Biochemist: A lysine stands out on one helix of this site, in a stretch rich in aspartates. The target is a STAS/SEC14 domain-containing protein from Mesonia: MPRTSPIIVISNEISTVEIYESYAISTITEGLALDHEHIDWFSDLFDKYYPNTKFGYIANRVNAYSINPLTYYRTAQYKNLSAFAIVCKSQRQKDMAFYEKRFYNKPFNVFMEIENAINWVEETI

The starting binder is a nanobody: EVQLVESGGGLVQPGGSLRLSCVGSGRGFRTFPVGWYRQAPGQEPEFLARIYSFGEIDYADSVKGRFTISRDLAKSTVYLQMDYLKPEDTAVYYCNADRLWTGYDAWGQGTQVTVSS

The two are predicted to dock like this:
Amino acid sequence: MPRTSPIIVISNEISTVEIYESYAISTITEGLALDHEHIDWFSDLFDKYYPNTKFGYIANRVNAYSINPLTYYRTAQYKNLSAFAIVCKSQRQKDMAFYEKRFYNKPFNVFMEIENAINWVEETI
Amino acid sequence: EVQLVESGGGLVQPGGSLRLSCVGSGRGFRTFPVGWYRQAPGQEPEFLARIYSFGEIDYADSVKGRFTISRDLAKSTVYLQMDYLKPEDTAVYYCNADRLWTGYDAWGQGTQVTVSS
Repeated sequence: MPRTSPIIVISNEISTVEIYESYAISTITEGLALDHEHIDWFSDLFDKYYPNTKFGYIANRVNAYSINPLTYYRTAQYKNLSAFAIVCKSQRQKDMAFYEKRFYNKPFNVFMEIENAINWVEETI
Repeated sequence: EVQLVESGGGLVQPGGSLRLSCVGSGRGFRTFPVGWYRQAPGQEPEFLARIYSFGEIDYADSVKGRFTISRDLAKSTVYLQMDYLKPEDTAVYYCNADRLWTGYDAWGQGTQVTVSS
């Protein structure tokens, strides 16, 4: 089944984000250390494109980056963010994602394939 | 803490133009959405335009086509170009740095725009 095209693609020094009707797919810049100020930037983007609708976020981990896991407590407070998915390229990335899951108290899952993440998000929201 | 200072207001004839400036300072200003509002005496504040750090823009229908918002990140300044001004545009104009999710907002002191012959 062909995947739809994104509504818009936003790129900056933090990420390339593909915006779809009910989910966003983000590819974080290589080597970035994500912290609270980066999460604020995502919040503005989500407020613009998902102001009144439940949506999912998919982190497509093509690049290596780190994240302060304490930021997940803040991310879980996003009103309409109903599903958080990580798409990994290796078992090592998957193990790290499961560690991160411990900090997030809403639906959160880890996948090896983007299509499985999309299907799960669409079922969960 | 974000601090905002508006400038560029003044007296202008109908059909004229003005360019307002909002200079921001403080931690994180570059990342905030920045908007312009106006308030005439005895009226509720009216949203005019907002620019996001990622370049997207919202306009109120009442000013679309006449007002243009822009941002110079290097100068920490957001501009509102106002063209074809009308007497009903007379108001105090405020800039605002706002992040809905956290409830944070900061307002400038305002700059008066008067459109009169």

Numbering runs sequentially along each chain. How do they meet?

Structural biologist: Every structure and effect here is a prediction, and no binding measurements are involved. That lysine, Lys48, lies against the binder's CDR2 residues Tyr52 and Phe54 and forms a salt bridge with Asp58. From CDR1, Pro33 meets target Asp44. In CDR3, Arg99 pairs with target Asp40 and Asp44, while Trp101 rests against target Ile39, Ser43, Arg74 and Tyr78.

Biochemist: Would Y52R make a stronger or weaker binder?

Structural biologist: Much weaker, by prediction. The tyrosine ring lies along target Lys48, whereas the arginine mutant has no reliable placement. Positive charge beside that lysine is probably unwelcome.

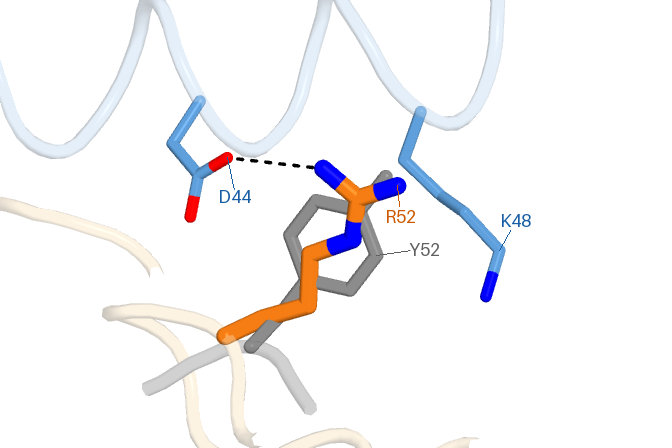
Y52R beside target Asp44 and Lys48, with the old side chain gray, the new one orange and target residues blue. These views use one predicted model apiece and draw its polar contacts as dashes; some don't hold up in repeat predictions, and the text doesn't count them.

Biochemist: Good or bad for binding: T31P, in CDR1?

Structural biologist: Predicted to be very bad. Thr31 only grazes target Asp44, yet with proline the docking becomes uncertain. So small a contact explains little; proline may distort the loop.

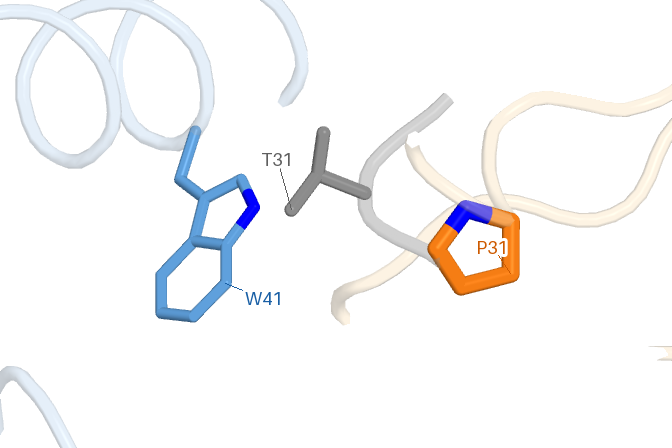
T31P overlaid on the parent's pose, with target Trp41.

Biochemist: Can I order F54N without worrying about losing binding?

Structural biologist: No, expect a large drop. Phe54 nestles among target Ile10, Asp44, Leu45 and Lys48, and the mutant finds no convincing pose. A small polar amide presumably cannot cover that largely hydrophobic patch.

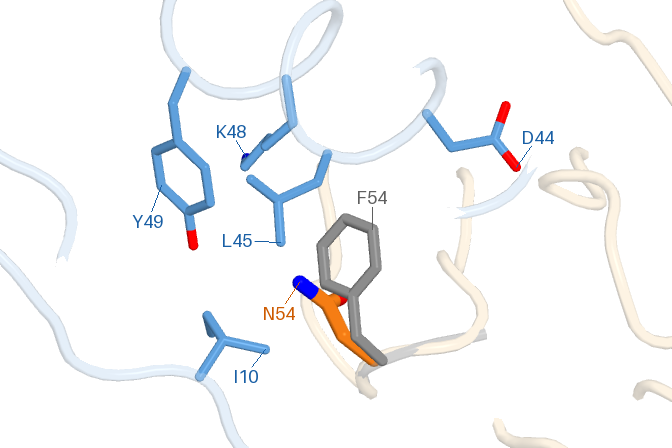
F54N overlaid on the parent's pose, with target Ile10, Asp44, Leu45 and Lys48.

Biochemist: Where does W101F stand relative to the parent sequence?

Structural biologist: Ahead in predicted binding, so it is carried forward. Phenylalanine gives up target Ile39 but keeps Ser43, Arg74 and Tyr78. The smaller ring may simply fit more comfortably.

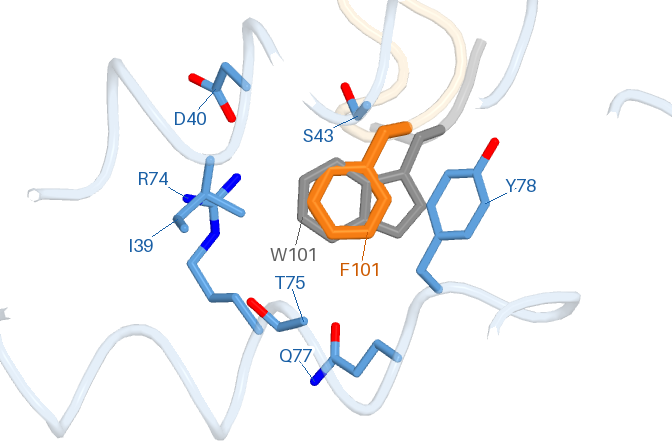
W101F with target Ile39, Ser43, Arg74 and Tyr78.

Biochemist: Does E56V, in CDR2, make the association less stable?

Structural biologist: Yes, far less stable in the prediction. Glu56 only brushes target Ile8, Ile10, Lys48 and Tyr49, but with valine no dependable complex emerges. A polar group may be needed near the lysine and tyrosine.

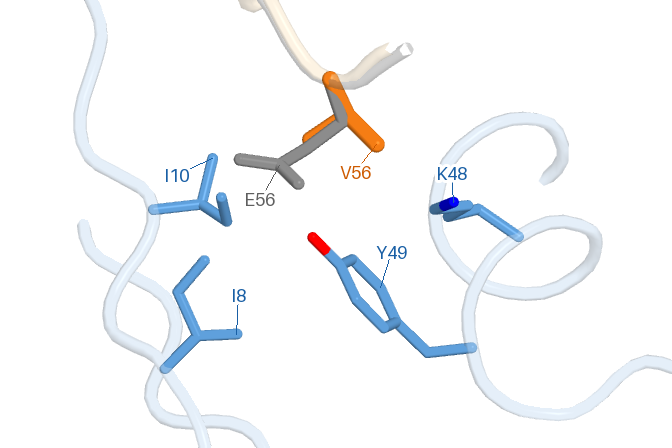
E56V overlaid on the parent's pose, with target Ile8, Ile10, Lys48 and Tyr49.

Biochemist: Is R99Q a stronger or weaker binder?

Structural biologist: The prediction is far weaker. Arg99 lies against target Asp40 and forms a salt bridge with Asp44, while the glutamine mutant cannot be placed with confidence. This acidic patch seems to need a positive partner.

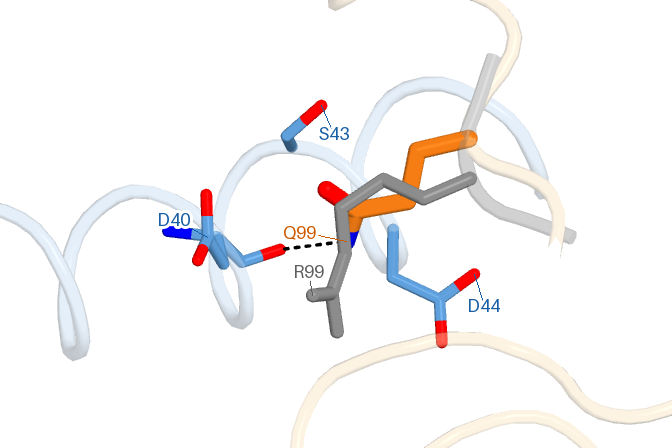
R99Q with target Asp40, Ser43 and Asp44.

Biochemist: Is the neighbouring mutation D98R good or bad for binding?

Structural biologist: Good, by prediction, and it joins W101F in the parent sequence. Neither side chain touches the target consistently, so contacts don't explain it. The charge reversal might suit the acidic helix from a distance, or alter the shape of CDR3.

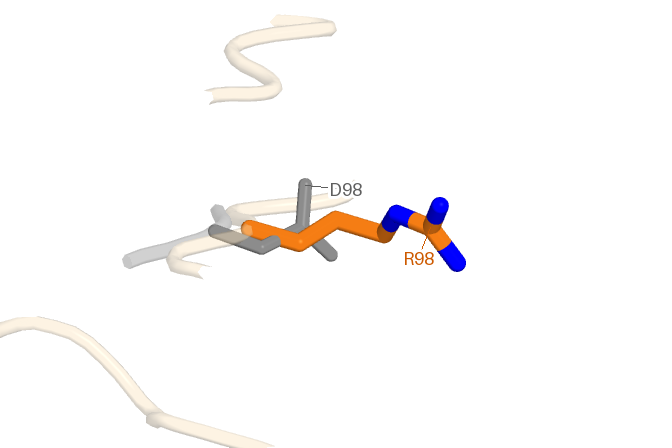
D98R, with no target residue close enough to draw.

Biochemist: Can I order F32L without losing binding?

Structural biologist: Yes, predicted binding holds about steady. Neither residue at this CDR1 position makes lasting contact with the target. With no clear gain, the parent sequence keeps phenylalanine.

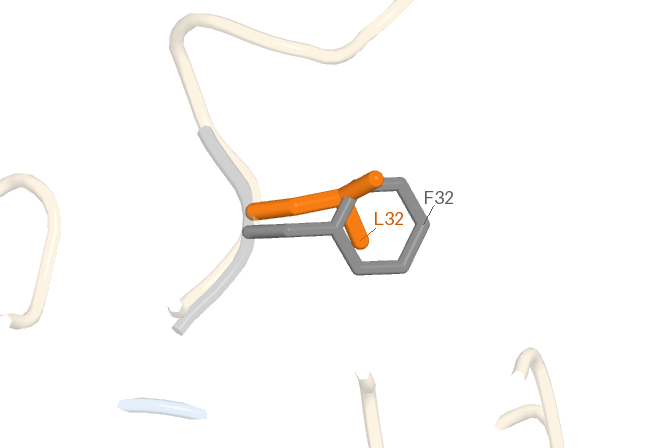
F32L, with no target residue near enough to show.

Biochemist: Where does F54Y with L100R stand against the parent sequence?

Structural biologist: Far behind in predicted binding. Tyr54 retains target Ile10, Trp41 and Leu45 but loses Asp44 and Lys48, and binder Glu56 now leans on that lysine. In CDR3, Arg100 touches target Asp47 as leucine does, without a salt bridge. The added hydroxyl may disturb the ring's seating, but either mutation could be responsible.

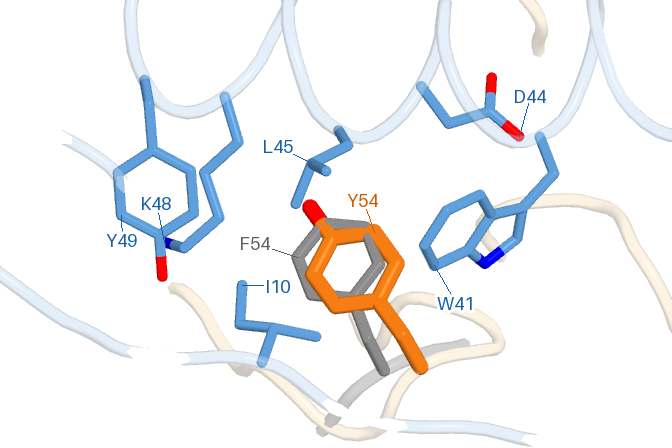
F54Y with target Ile10, Trp41, Asp44, Leu45 and Lys48.

Biochemist: Does E56D together with F101W destabilize the association?

Structural biologist: Yes, it is modelled as less stable. Asp56 keeps glutamate's hydrogen bond to target Tyr49 and adds contact with Lys48 and Tyr49. Tryptophan gains target Ile39, Asp40 and Thr75 but loses Gln77. Broader contact brings no benefit here, consistent with the earlier preference for Phe101, though the effect of Asp56 isn't isolated.

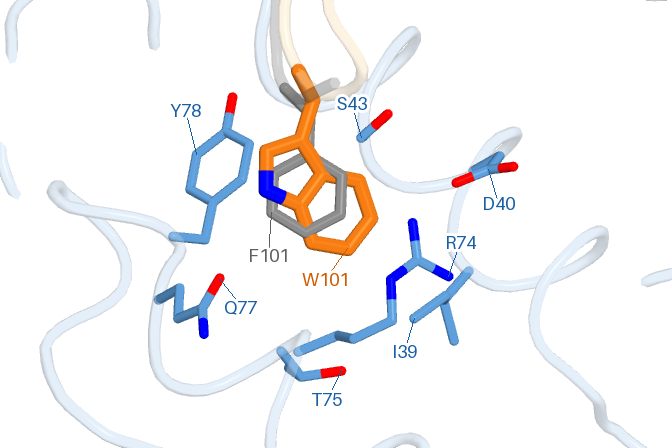
F101W with target Ile39, Asp40, Thr75, Gln77 and Tyr78.

Biochemist: Would F54P bind more strongly or more weakly?

Structural biologist: Far more weakly, the prediction says, with no trustworthy pose. Proline is nonpolar, but it probably lacks the phenyl ring's reach across target Ile10, Trp41 and Leu45, and it also constrains the backbone.

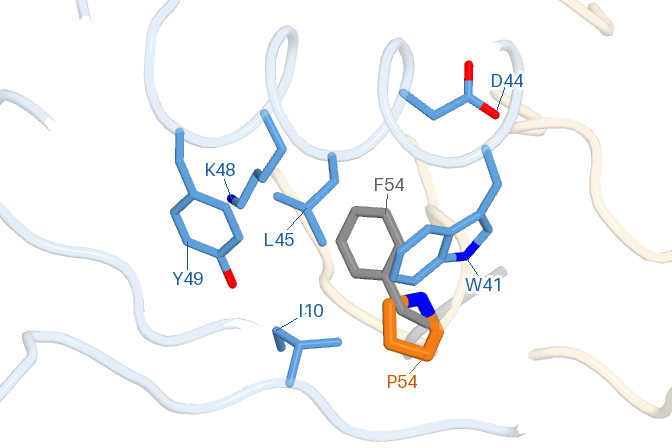
F54P overlaid on the parent's pose, with target Ile10, Trp41, Leu45 and Lys48.

Biochemist: Good or bad for binding: Y52D?

Structural biologist: Very bad, as computed. Aspartate replaces the ring's contact with a salt bridge to target Lys48, but binder Asp58 loses its own bridge there, and Leu100 leaves target Asp47. Binder Arg27 picks up target Asp35 and Glu37, suggesting a shifted interface. Since either charge at 52 fares badly, the ring itself probably matters.

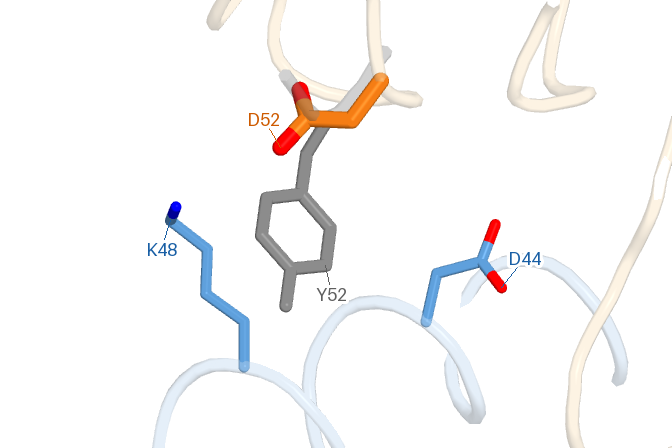
Y52D with target Asp44 and Lys48.

Biochemist: Can I order Y52S with F101I and keep binding?

Structural biologist: No, predicted binding falls steeply, and the pose is unresolved. The pair removes the rings facing target Lys48 and Tyr78. Either loss could matter, and this mutant cannot separate them.

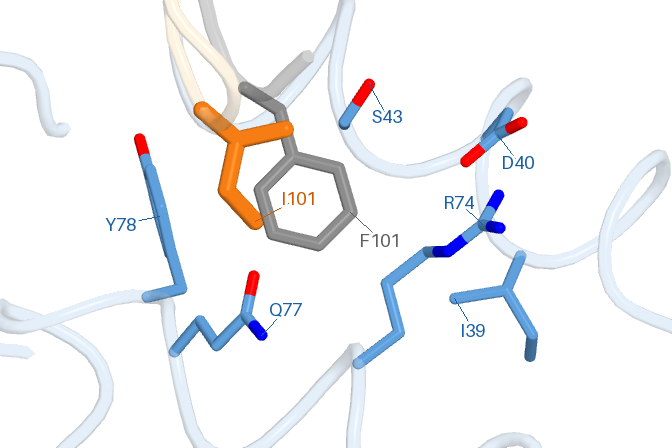
F101I with target Ser43, Arg74, Gln77 and Tyr78.

Biochemist: Where does T31S with E56N stand?

Structural biologist: Behind the parent sequence in predicted binding. Ser31 still skims target Asp44, and Asn56 still hydrogen-bonds to target Tyr49, so the contacts offer no explanation. Losing negative charge near Lys48 might contribute, but the mutations come together.

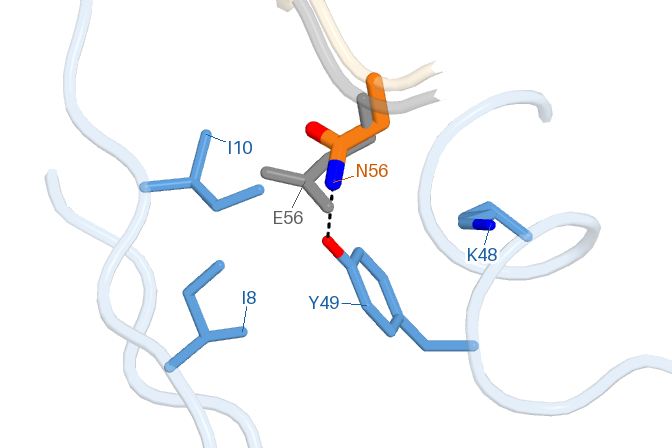
E56N with target Ile8, Ile10, Lys48 and Tyr49.

Biochemist: Does F101S make the association less stable?

Structural biologist: Yes, that is the prediction. Serine hydrogen-bonds to target Ser43 and still meets Tyr78, and binder Arg99 gains a salt bridge to Asp40. However, the contacts with target Arg74 and Gln77 disappear. The polar gains apparently don't replace the ring's coverage.

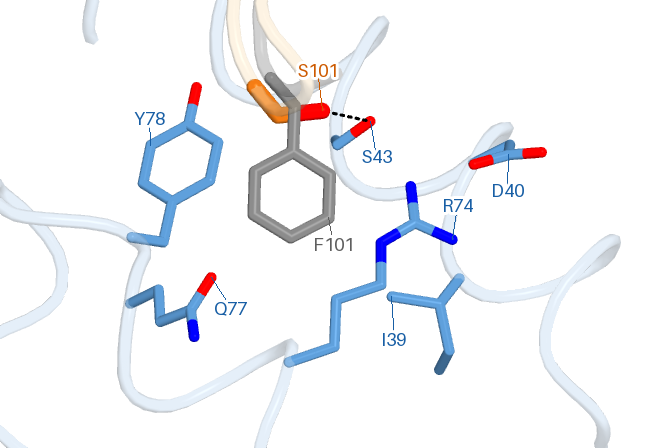
F101S with target Asp40, Ser43, Arg74, Gln77 and Tyr78.

Biochemist: Stronger or weaker with F54Y and E56K together?

Structural biologist: Much weaker by prediction, with no credible docking. Tyrosine brings a hydroxyl to the hydrophobic patch, and lysine replaces the partner of target Tyr49 with a positive charge near Lys48. Both are plausible causes, and neither is tested alone.

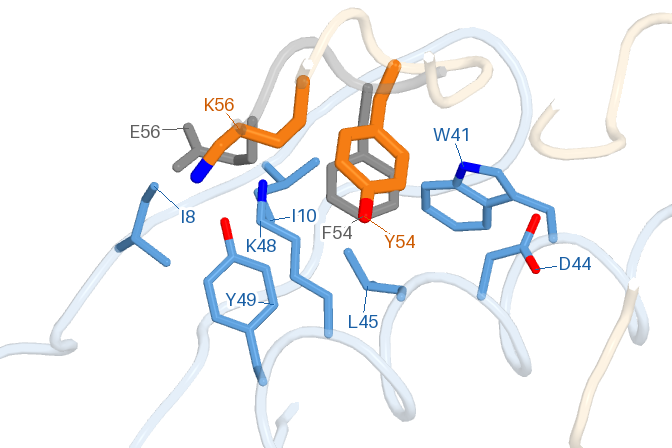
F54Y and E56K with target Ile10, Leu45, Lys48 and Tyr49.

Biochemist: Good or bad for binding: F32L with I57T?

Structural biologist: Good in the prediction, and both are kept. Leu32 still has no steady target contact. In CDR2, Ile57 only glances off target Lys48, whereas Thr57 hydrogen-bonds to it through the backbone. Because F32L alone is about neutral, I57T is the likelier source, perhaps by adjusting the local backbone.

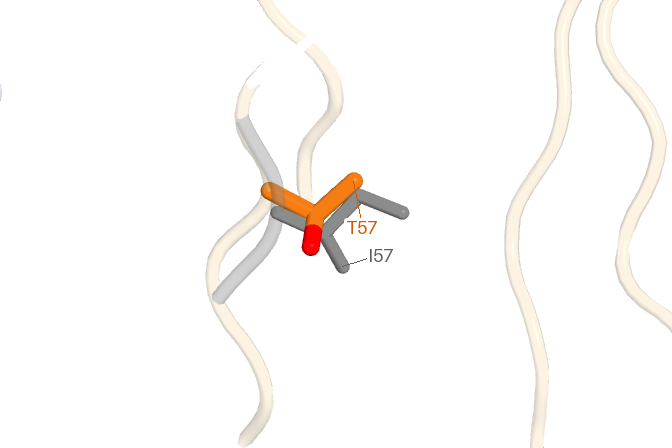
I57T, with no target residue close enough to draw.

Biochemist: Which design is best overall?

Structural biologist: The one carrying F32L, I57T, D98R and W101F, which has a confidently modelled interface and far better predicted binding than the start: EVQLVESGGGLVQPGGSLRLSCVGSGRGFRTLPVGWYRQAPGQEPEFLARIYSFGETDYADSVKGRFTISRDLAKSTVYLQMDYLKPEDTAVYYCNARRLFTGYDAWGQGTQVTVSS

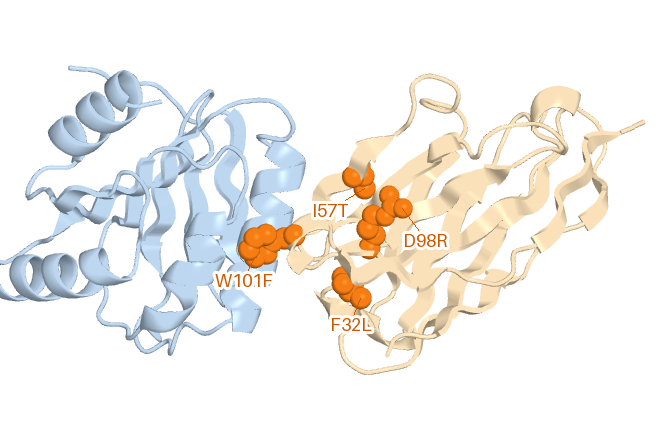
The final complex, with the target pale blue, the binder pale orange and side chains that differ from the start as orange spheres.

Biochemist: So what does this target want from a binder?

Structural biologist: The predictions favor surrounding target Lys48 with the binder's Tyr52 ring, an Asp58 salt bridge and a backbone hydrogen bond from Thr57. Beside them, Phe54 covers target Ile10, Trp41 and Leu45, and Glu56 hydrogen-bonds to Tyr49.

Along the acidic stretch, they favor a positive Arg99 at target Asp40 and Asp44, with binder Pro33 against Asp44 and Leu100 against Asp47. At binder position 101, phenylalanine suits target Ser43, Arg74 and Tyr78 better than bulkier tryptophan or small, polar serine. Arginine is preferred to aspartate at 98, despite making no steady contact.

They argue against a charge at binder position 52, losing the ring at 54, valine at 56, glutamine at 99 and proline at 31. A new salt bridge or hydrogen bond is not predicted to repay the loss of a well-seated aromatic ring.